Researcher: The target is a bacterial anti-sigma factor antagonist: MAVVGRLDAAQAPAAQTFLDRLSGPVVLDCTRLDYISSAGLGVLLKTQKRLMANAGRLRLRGVSRHVRDILVYSGFDQIIEIEAAP

The starting antibody Fv, numbered sequentially along each chain, is: VH: QVQLQQSGPRLVRPSQTLSLTCAISGDSIRSWLVFWSWIRQSPSRGLEWLGRTFPYHPGGDDYAVSVKSRITVNPDTSRNQFTLQLNSVTPEDTALYYCARILLVPQDEDEDFAYWGQGTLVTVSS VL: QSALTQPASVSGSPGQSITISCTGTSSNIGYHDDISWYQQHPDKAPKVLLYEVSKRASGVSSRFSGSKSGNTASLTISGLQAEDQADYHCSSGGIGTEIVFGGGTKLTVL

Co-folded model of the target and the binder:
């Protein structure tokens, strides 16, 4: 799945609804993700909790430096796999 | 129920260090997703965020640029509390000081985004 | 000067709706969704009403709602009640940035 632009308060409900349909291991394509808010982090956290309860997990691919810094500052890199930059 | 109880002196002389303590009950200072913060309020500047400690993650502390050279926020995990130290105070530092528990990511509707301490009025004068 | 601009005061009658604005720039309100509103009664600590633009804190009435458009966030109070008379503060930031506050708005219920 690809996330484009902003995962913010406006986009979080739609993103959560879409991710709630997925099962098993999920790779989220973040190459076009420019911003993530607290609501966006909440979507990732809720999704990761649900997937791990059903033997899956969330991985983030193509994360920009800016979004990566937010994830590291918030400690999300400790619980969600962020694929290394090529 | 999370509660924050502040303590510390109410009068500080210019050039001294202002020190305040915020004791936490109903939560752990090491809780993930929590910023343990200091905010002050004065008639001339309104509410002013000073800084925070994030003991869960090394390097997670952050301070307002306006006070960064003079401020430290220190966690004390053994006593479940955190402190504000503001060095070299002037009368401009006279304010009502609050500690606050601010969530990075509220996870449910039942979780309060922020809890504030009761406030401590600190006067800086000769 | 506050980083965010709020009207100094607003007033309304019981049962009416009022809106308090919070105007910043494209680098704060226009960029971040980490926007909060606080209610403060005299001699009390601020209490969070809204966070993340429009999410209500625990126990906050649905009479309080929030939105943002461009560089301006808005708090709307519908069905105004006497106990709503207080100061209201907006803030922006908190993840990777400083938290900045508005100057506050005194709401008078007439």
């Amino acid at each position: 799945m690809a996330v484009v632009g902003r995962l913010d308060a406006a986009q979080a409900p739609a993103a959560q609804t879409f991710l709630d349909r997925l099962s098993g291991p999920v790779v989220l394509d973040c190459t076009r993700l420019d911003y993530i808010s607290s609501a966006g982090l909440g979507v990732l956290l809720k999704t990761q909790k649900r997937l791990m309860a059903n033997a899956g997990r969330l991985r983030l691919r193509g994360v920009s430096r800016h979004v990566r810094d937010i994830l590291v500052y918030s400690g999300f890199d400790q619980i969600i796999e962020i694929e290394a930059a090529p | 129920q999370v509660q924050l109880q502040q303590s510390g002196p109410r009068l500080v002389r210019p050039s001294q260090t202002l020190s305040l303590t915020c004791a936490i009950s109903g939560d752990s200072i090491r809780s993930w997703l929590v910023f343990w913060s200091w905010i002050r309020q004065s008639p001339s500047r309104g509410l002013e965020w000073l800084g925070r400690t994030f003991p869960y993650h090394p390097g997670g502390d952050d301070y307002a640029v306006s006070v960064k050279s003079r401020i430290t926020v220190n966690p004390d995990t053994s006593r479940n509390q955190f402190t504000l130290q503001l060095n070299s105070v002037t009368p401009e530092d006279t304010a009502l000081y609050y500690c606050a528990r601010i969530l990075l990511v509220p996870q449910d509707e039942d979780e309060d985004f922020a809890y504030w301490g009761q406030g401590t009025l600190v006067t800086v004068s000769s | 000067q506050s980083a965010l601009t709020q009207p100094a005061s607003v007033s309304g009658s019981p049962g009416q709706s009022i809106t308090i604005s919070c105007t910043g720039t494209s680098s704060n309100i226009g960029y971040h969704d980490d926007i909060s509103w606080y209610q403060q009664h005299p001699d009390k600590a601020p209490k969070v009403l809204l966070y993340e633009v429009s999410k209500r804190a625990s126990g906050v009435s649905s009479r309080f709602s929030g939105s943002k458009s461009g560089n301006t966030a808005s708090l709307t109070i519908s069905g105004l009640q006497a106990e709503d008379q207080a100061d209201y503060h907006c803030s922006s930031g908190g993840i990777g940035t400083e938290i900045v506050f508005g100057g506050g708005t005194k709401l008078t219920v007439l």

Modeller: All structures and binding outcomes here are computed predictions, not measurements.

Researcher: What does the first trial, VL Asp34→Val, do?

Modeller: It is predicted to diminish binding sharply. In the parent, this CDR-L1 aspartate hydrogen-bonds to both the backbone and side chain of target Ser38. Valine's side chain can do neither, which may be why the variant has no reliable pose.

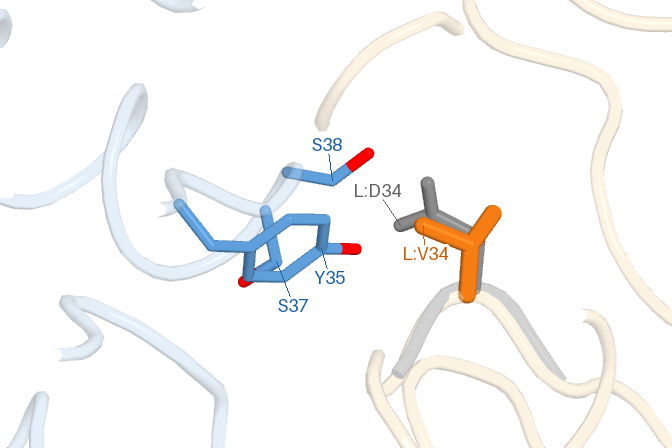
VL Asp34→Val is overlaid on the parent's pose, with the old side chain gray, the new one orange, and target Tyr35, Ser37 and Ser38 blue. Only one of the repeated predictions is pictured each time, with dashes for its possible hydrogen bonds; the text counts only contacts that most of the models share.

Researcher: What about VL Tyr31→Ala with VL Ile95→Lys?

Modeller: The pair ranks far lower. VL Tyr31 rests against target Tyr35 and hydrogen-bonds to target His66 and, through its backbone, Arg6. VL Ile95, in CDR-L3, touches target Ser38. The variant cannot be placed confidently, and either the lost ring or the added charge could be responsible.

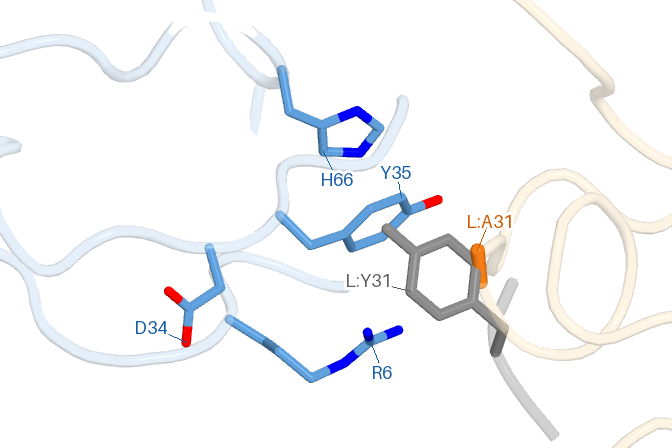
VL Tyr31→Ala is shown with target Arg6, Asp34, Tyr35 and His66.

Researcher: And VH Leu33→Asn with VL Asp34→Gly?

Modeller: Predicted affinity decreases steeply, and the pose is uncertain. The CDR-H1 leucine lying against target Phe76 becomes polar, while the carboxylate holding target Ser38 disappears. Their effects cannot be separated here.

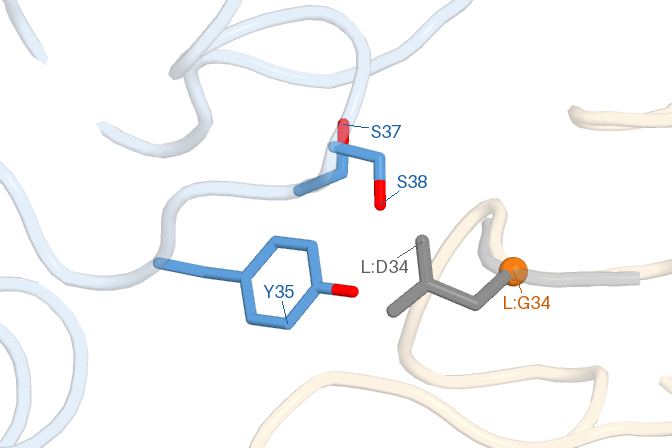
VL Asp34→Gly is overlaid on the parent's pose beside target Tyr35, Ser37 and Ser38.

Researcher: How does VH His57→Tyr fare in CDR-H2?

Modeller: It ranks about level, so the parent stays. Histidine touches target Gly75, whereas tyrosine meets target Val72 and Gln78, apparently an even exchange.

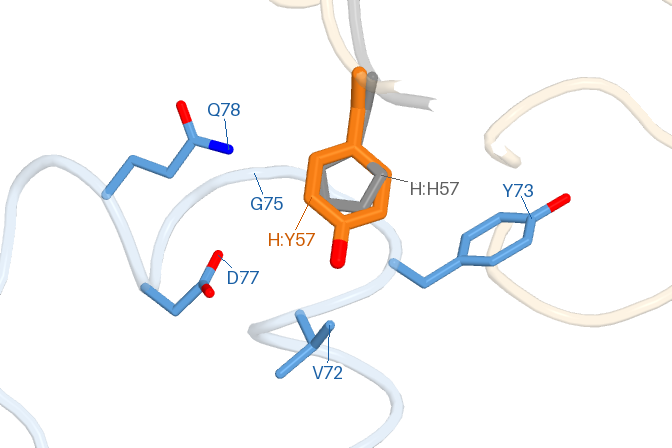
VH His57→Tyr appears near target Val72, Gly75 and Gln78.

Researcher: And VH Phe54→Tyr, in the same loop?

Modeller: That is predicted to boost binding greatly, and the variant becomes the parent. The ring still sits against target Ser74 but now also hydrogen-bonds to its backbone. The added hydroxyl plausibly secures a ring that already fits. Elsewhere, VH Trp32 gains contact with target Gly75 and VL His32 bonds to target Tyr35, although hydrogen bonds to target His66 and Ser37 are lost.

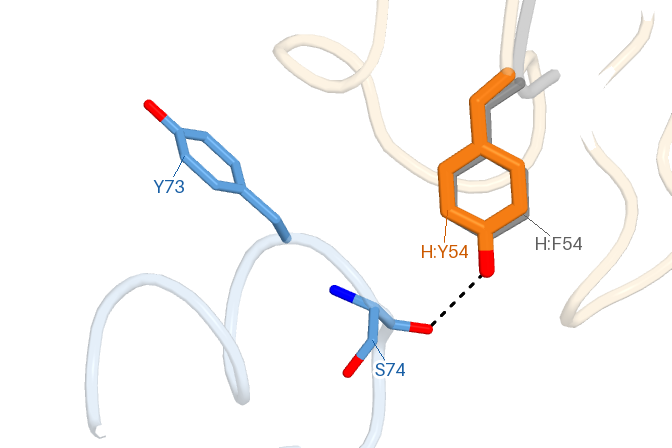
VH Phe54→Tyr is drawn with target Tyr73 and Ser74.

Researcher: What happens with VL Asp34→Ser?

Modeller: The modelled interface deteriorates markedly. Serine only grazes target Ser38, losing both of aspartate's hydrogen bonds. Polarity alone seems insufficient, perhaps because serine is too short.

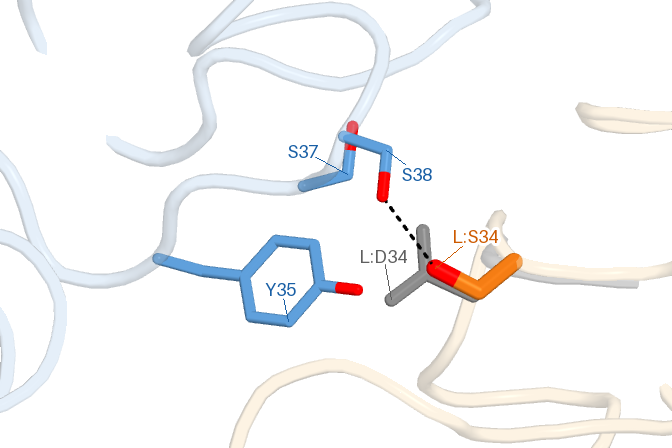
VL Asp34→Ser is shown beside target Tyr35, Ser37 and Ser38.

Researcher: What about VH Pro106→Val with VL Asp34→Glu?

Modeller: Predicted affinity increases, and both substitutions carry forward. Glutamate keeps both bonds to target Ser38, nestles against it and adds a hydrogen bond to target Tyr35. VH residue 106, in CDR-H3, has no lasting target contact before or after. The carboxylate's longer reach is a plausible explanation, but removing proline could also alter the loop, so neither gets sole credit.

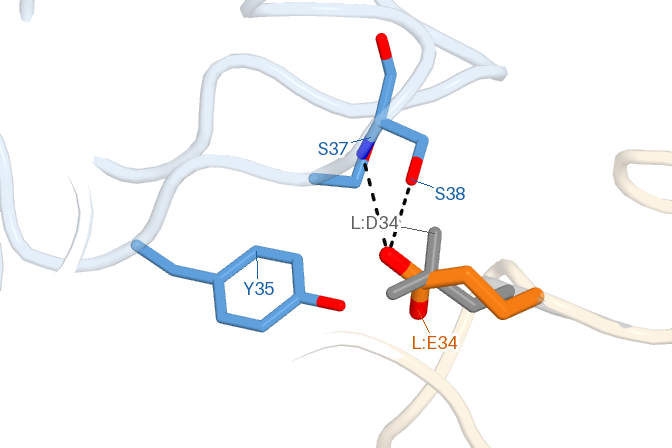
VL Asp34→Glu appears with target Tyr35, Ser37 and Ser38.

Researcher: And VH His57→Tyr combined with VH Val105→Ser?

Modeller: The predicted effect is strongly negative, with no dependable pose. In this parent, VH His57 touches target Tyr73, and VH Val105 lies against target Leu41 and Phe76. Serine would suit that oily patch poorly. The tyrosine's earlier neutral result also casts suspicion on serine, though that trial had a different parent.

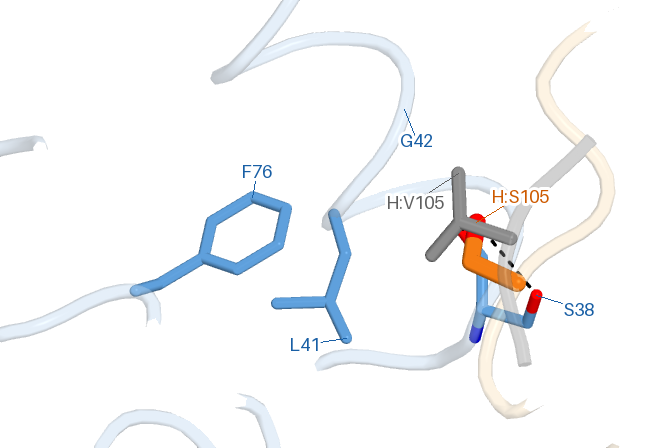
VH Val105→Ser is drawn among target Ser38, Leu41, Gly42 and Phe76.

Researcher: What does VH Leu33→Ile do?

Modeller: It ranks far lower. Leucine rests on target Phe76, which isoleucine hardly reaches. Both are hydrophobic and equal in size, so branching closer to the backbone probably spoils the fit.

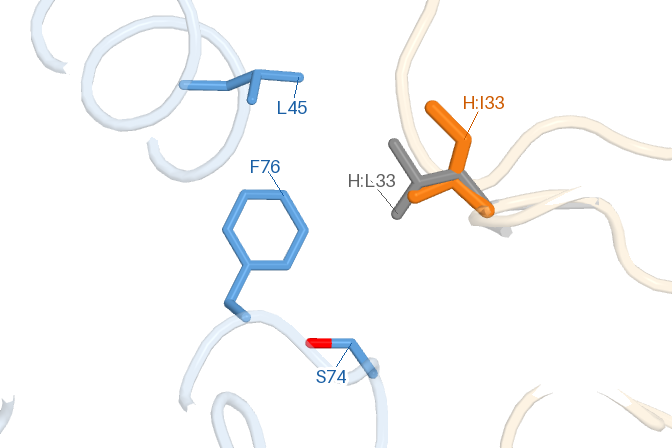
VH Leu33→Ile is shown with target Leu45, Ser74 and Phe76.

Researcher: How about VH Trp32→Asn with VH Tyr56→Ser?

Modeller: Together they are predicted to diminish binding greatly. The CDR-H1 tryptophan covers target Leu45, Gly75, Phe76 and Ile79 and hydrogen-bonds to the backbone of target Ser74. VH Tyr56 only brushes the target. Neither replacement keeps a steady contact. Losing tryptophan looks costlier, though this trial does not isolate it.

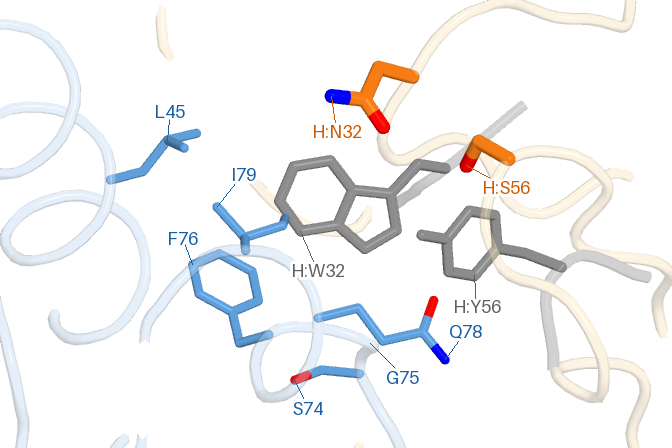
VH Trp32→Asn and VH Tyr56→Ser appear with target Leu45, Ser74, Gly75, Phe76, Gln78 and Ile79.

Researcher: What about VL Gly96→Leu, in CDR-L3?

Modeller: The modelled interface improves, making this the parent. Glycine has no stable target contact, while leucine lies against Asp69, Ile70 and Tyr73 on a target helix. VH Phe35 and VH Tyr54 also gain contact with target Tyr73, and VL Ile95 with target Leu41. Leucine seems to fill unused space and help both chains enclose that tyrosine.

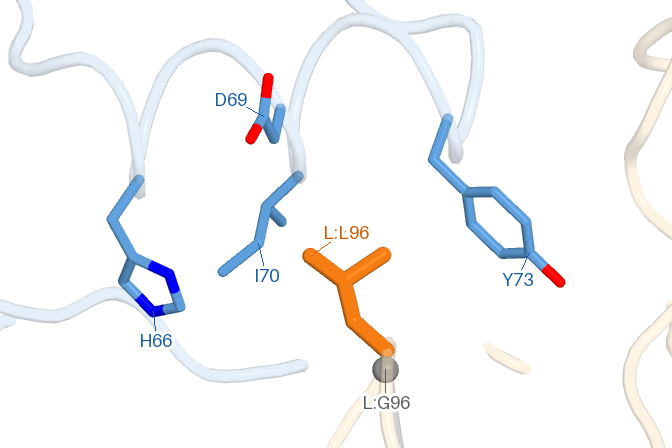
VL Gly96→Leu is drawn beside target His66, Asp69, Ile70 and Tyr73.

Researcher: And VL Leu96→Gln?

Modeller: Predicted affinity decreases. Glutamine still touches target Ile70 and adds a hydrogen bond to target His66, but gives up target Asp69 and Tyr73. VH Phe35, Arg52 and Tyr54 lose their hold on that tyrosine too. The new bond apparently cannot repay the lost packing.

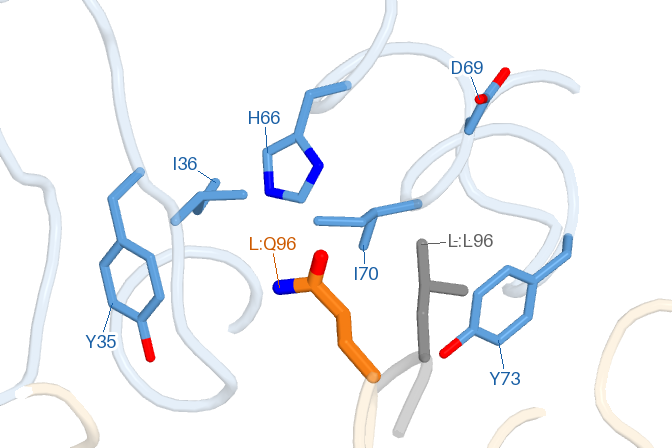
VL Leu96→Gln is shown near target His66, Asp69, Ile70 and Tyr73.

Researcher: How does VH Trp32→Leu fare?

Modeller: It ranks far below the parent. Of tryptophan's partners, leucine keeps only target Ile79, and the bond to the target Ser74 backbone is gone. A smaller hydrophobic group seems unable to span this patch.

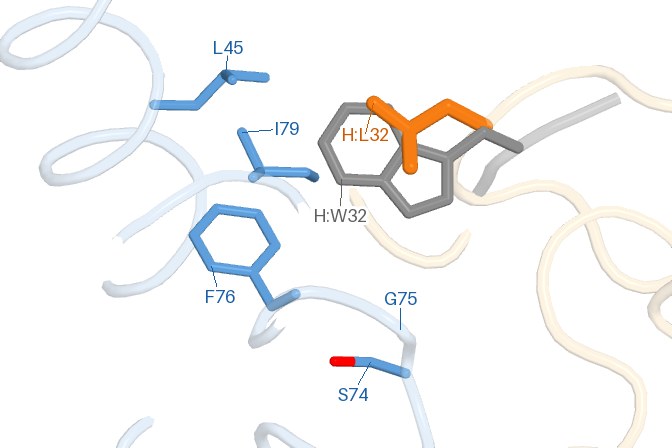
VH Trp32→Leu appears with target Leu45, Ser74, Gly75, Phe76 and Ile79.

Researcher: And VH Trp32→Ser?

Modeller: The predicted effect is heavily negative. No trustworthy pose emerges, so new contacts cannot be described, but serine presumably leaves the hydrophobic surface under tryptophan uncovered.

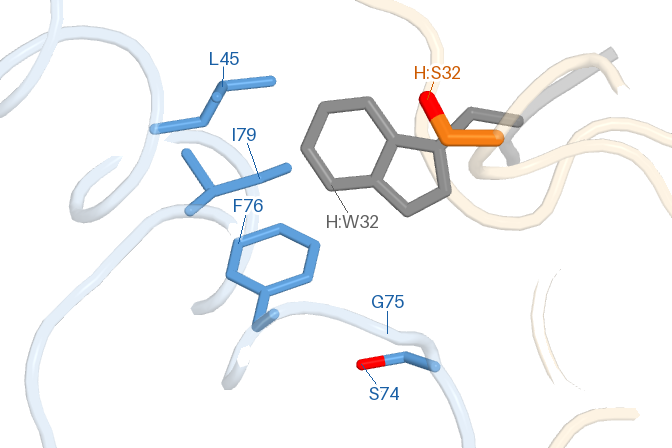
VH Trp32→Ser is drawn with target Leu45, Ser74, Gly75, Phe76 and Ile79.

Researcher: What about VH Trp32→Tyr?

Modeller: Predicted affinity decreases sharply. Tyrosine retains target Leu45, Phe76 and Ile79, but loses target Gly75 and the Ser74 backbone bond. Contacts around target Tyr73 also fall away. The site appears to need tryptophan's particular breadth and hydrogen-bond geometry.

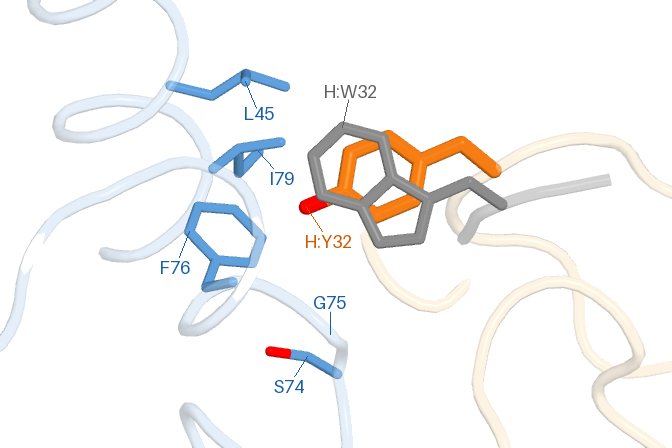
VH Trp32→Tyr is shown with target Leu45, Ser74, Gly75, Phe76 and Ile79.

Researcher: What does VL Glu52→Arg do in CDR-L2?

Modeller: The modelled interface deteriorates severely. Both residues touch target Ala39, so local contacts do not explain it. VH Phe35, Arg52 and Tyr54 lose contact with target Tyr73, suggesting an indirect effect of the added bulk or reversed charge.

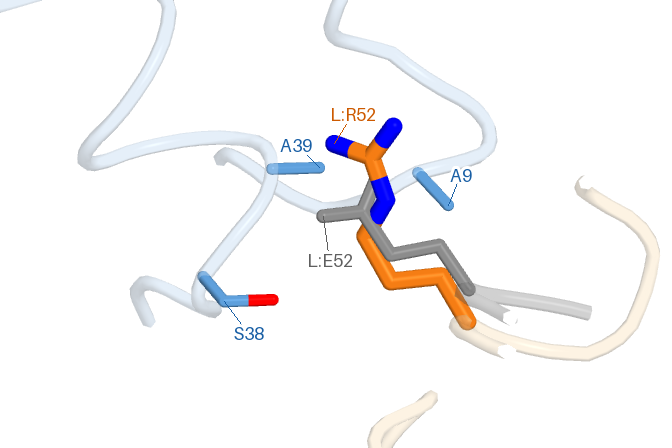
VL Glu52→Arg appears beside target Ala9, Ser38 and Ala39.

Researcher: Which design is best overall?

Modeller: The one carrying VH Phe54→Tyr, VH Pro106→Val, VL Asp34→Glu and VL Gly96→Leu. It ranks far higher than the start, with a confidently predicted interface. Its sequence is: VH: QVQLQQSGPRLVRPSQTLSLTCAISGDSIRSWLVFWSWIRQSPSRGLEWLGRTYPYHPGGDDYAVSVKSRITVNPDTSRNQFTLQLNSVTPEDTALYYCARILLVVQDEDEDFAYWGQGTLVTVSS VL: QSALTQPASVSGSPGQSITISCTGTSSNIGYHDEISWYQQHPDKAPKVLLYEVSKRASGVSSRFSGSKSGNTASLTISGLQAEDQADYHCSSGGILTEIVFGGGTKLTVL

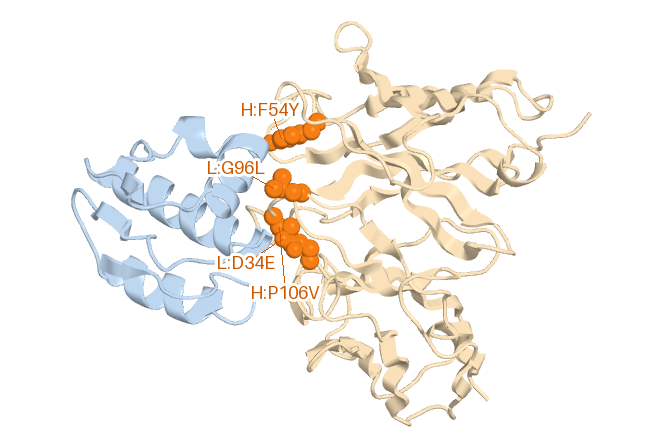
The whole complex shows the target pale blue, the binder pale orange, and side chains differing from the start as orange spheres.

Researcher: What does this target want from a binder?

Modeller: The predictions favor closely fitted hydrophobic side chains over target Leu41, Leu45, Phe76 and Ile79: tryptophan at VH 32, leucine at VH 33 and probably valine at VH 105. They also favor leucine at VL 96, against target Ile70 and Tyr73.

The preferred polar anchors are tyrosine at VH 54, bonding to the target Ser74 backbone, and a carboxylate at VL 34, bonding to target Ser38, with glutamate also reaching target Tyr35.

The predictions argue against shrinking VH Trp32, putting small uncharged residues at VL 34, trading VL Leu96 for glutamine, or placing arginine at VL 52. Even close relatives, such as isoleucine at VH 33 or tyrosine at VH 32, rank far lower, so shape appears to matter alongside chemical class.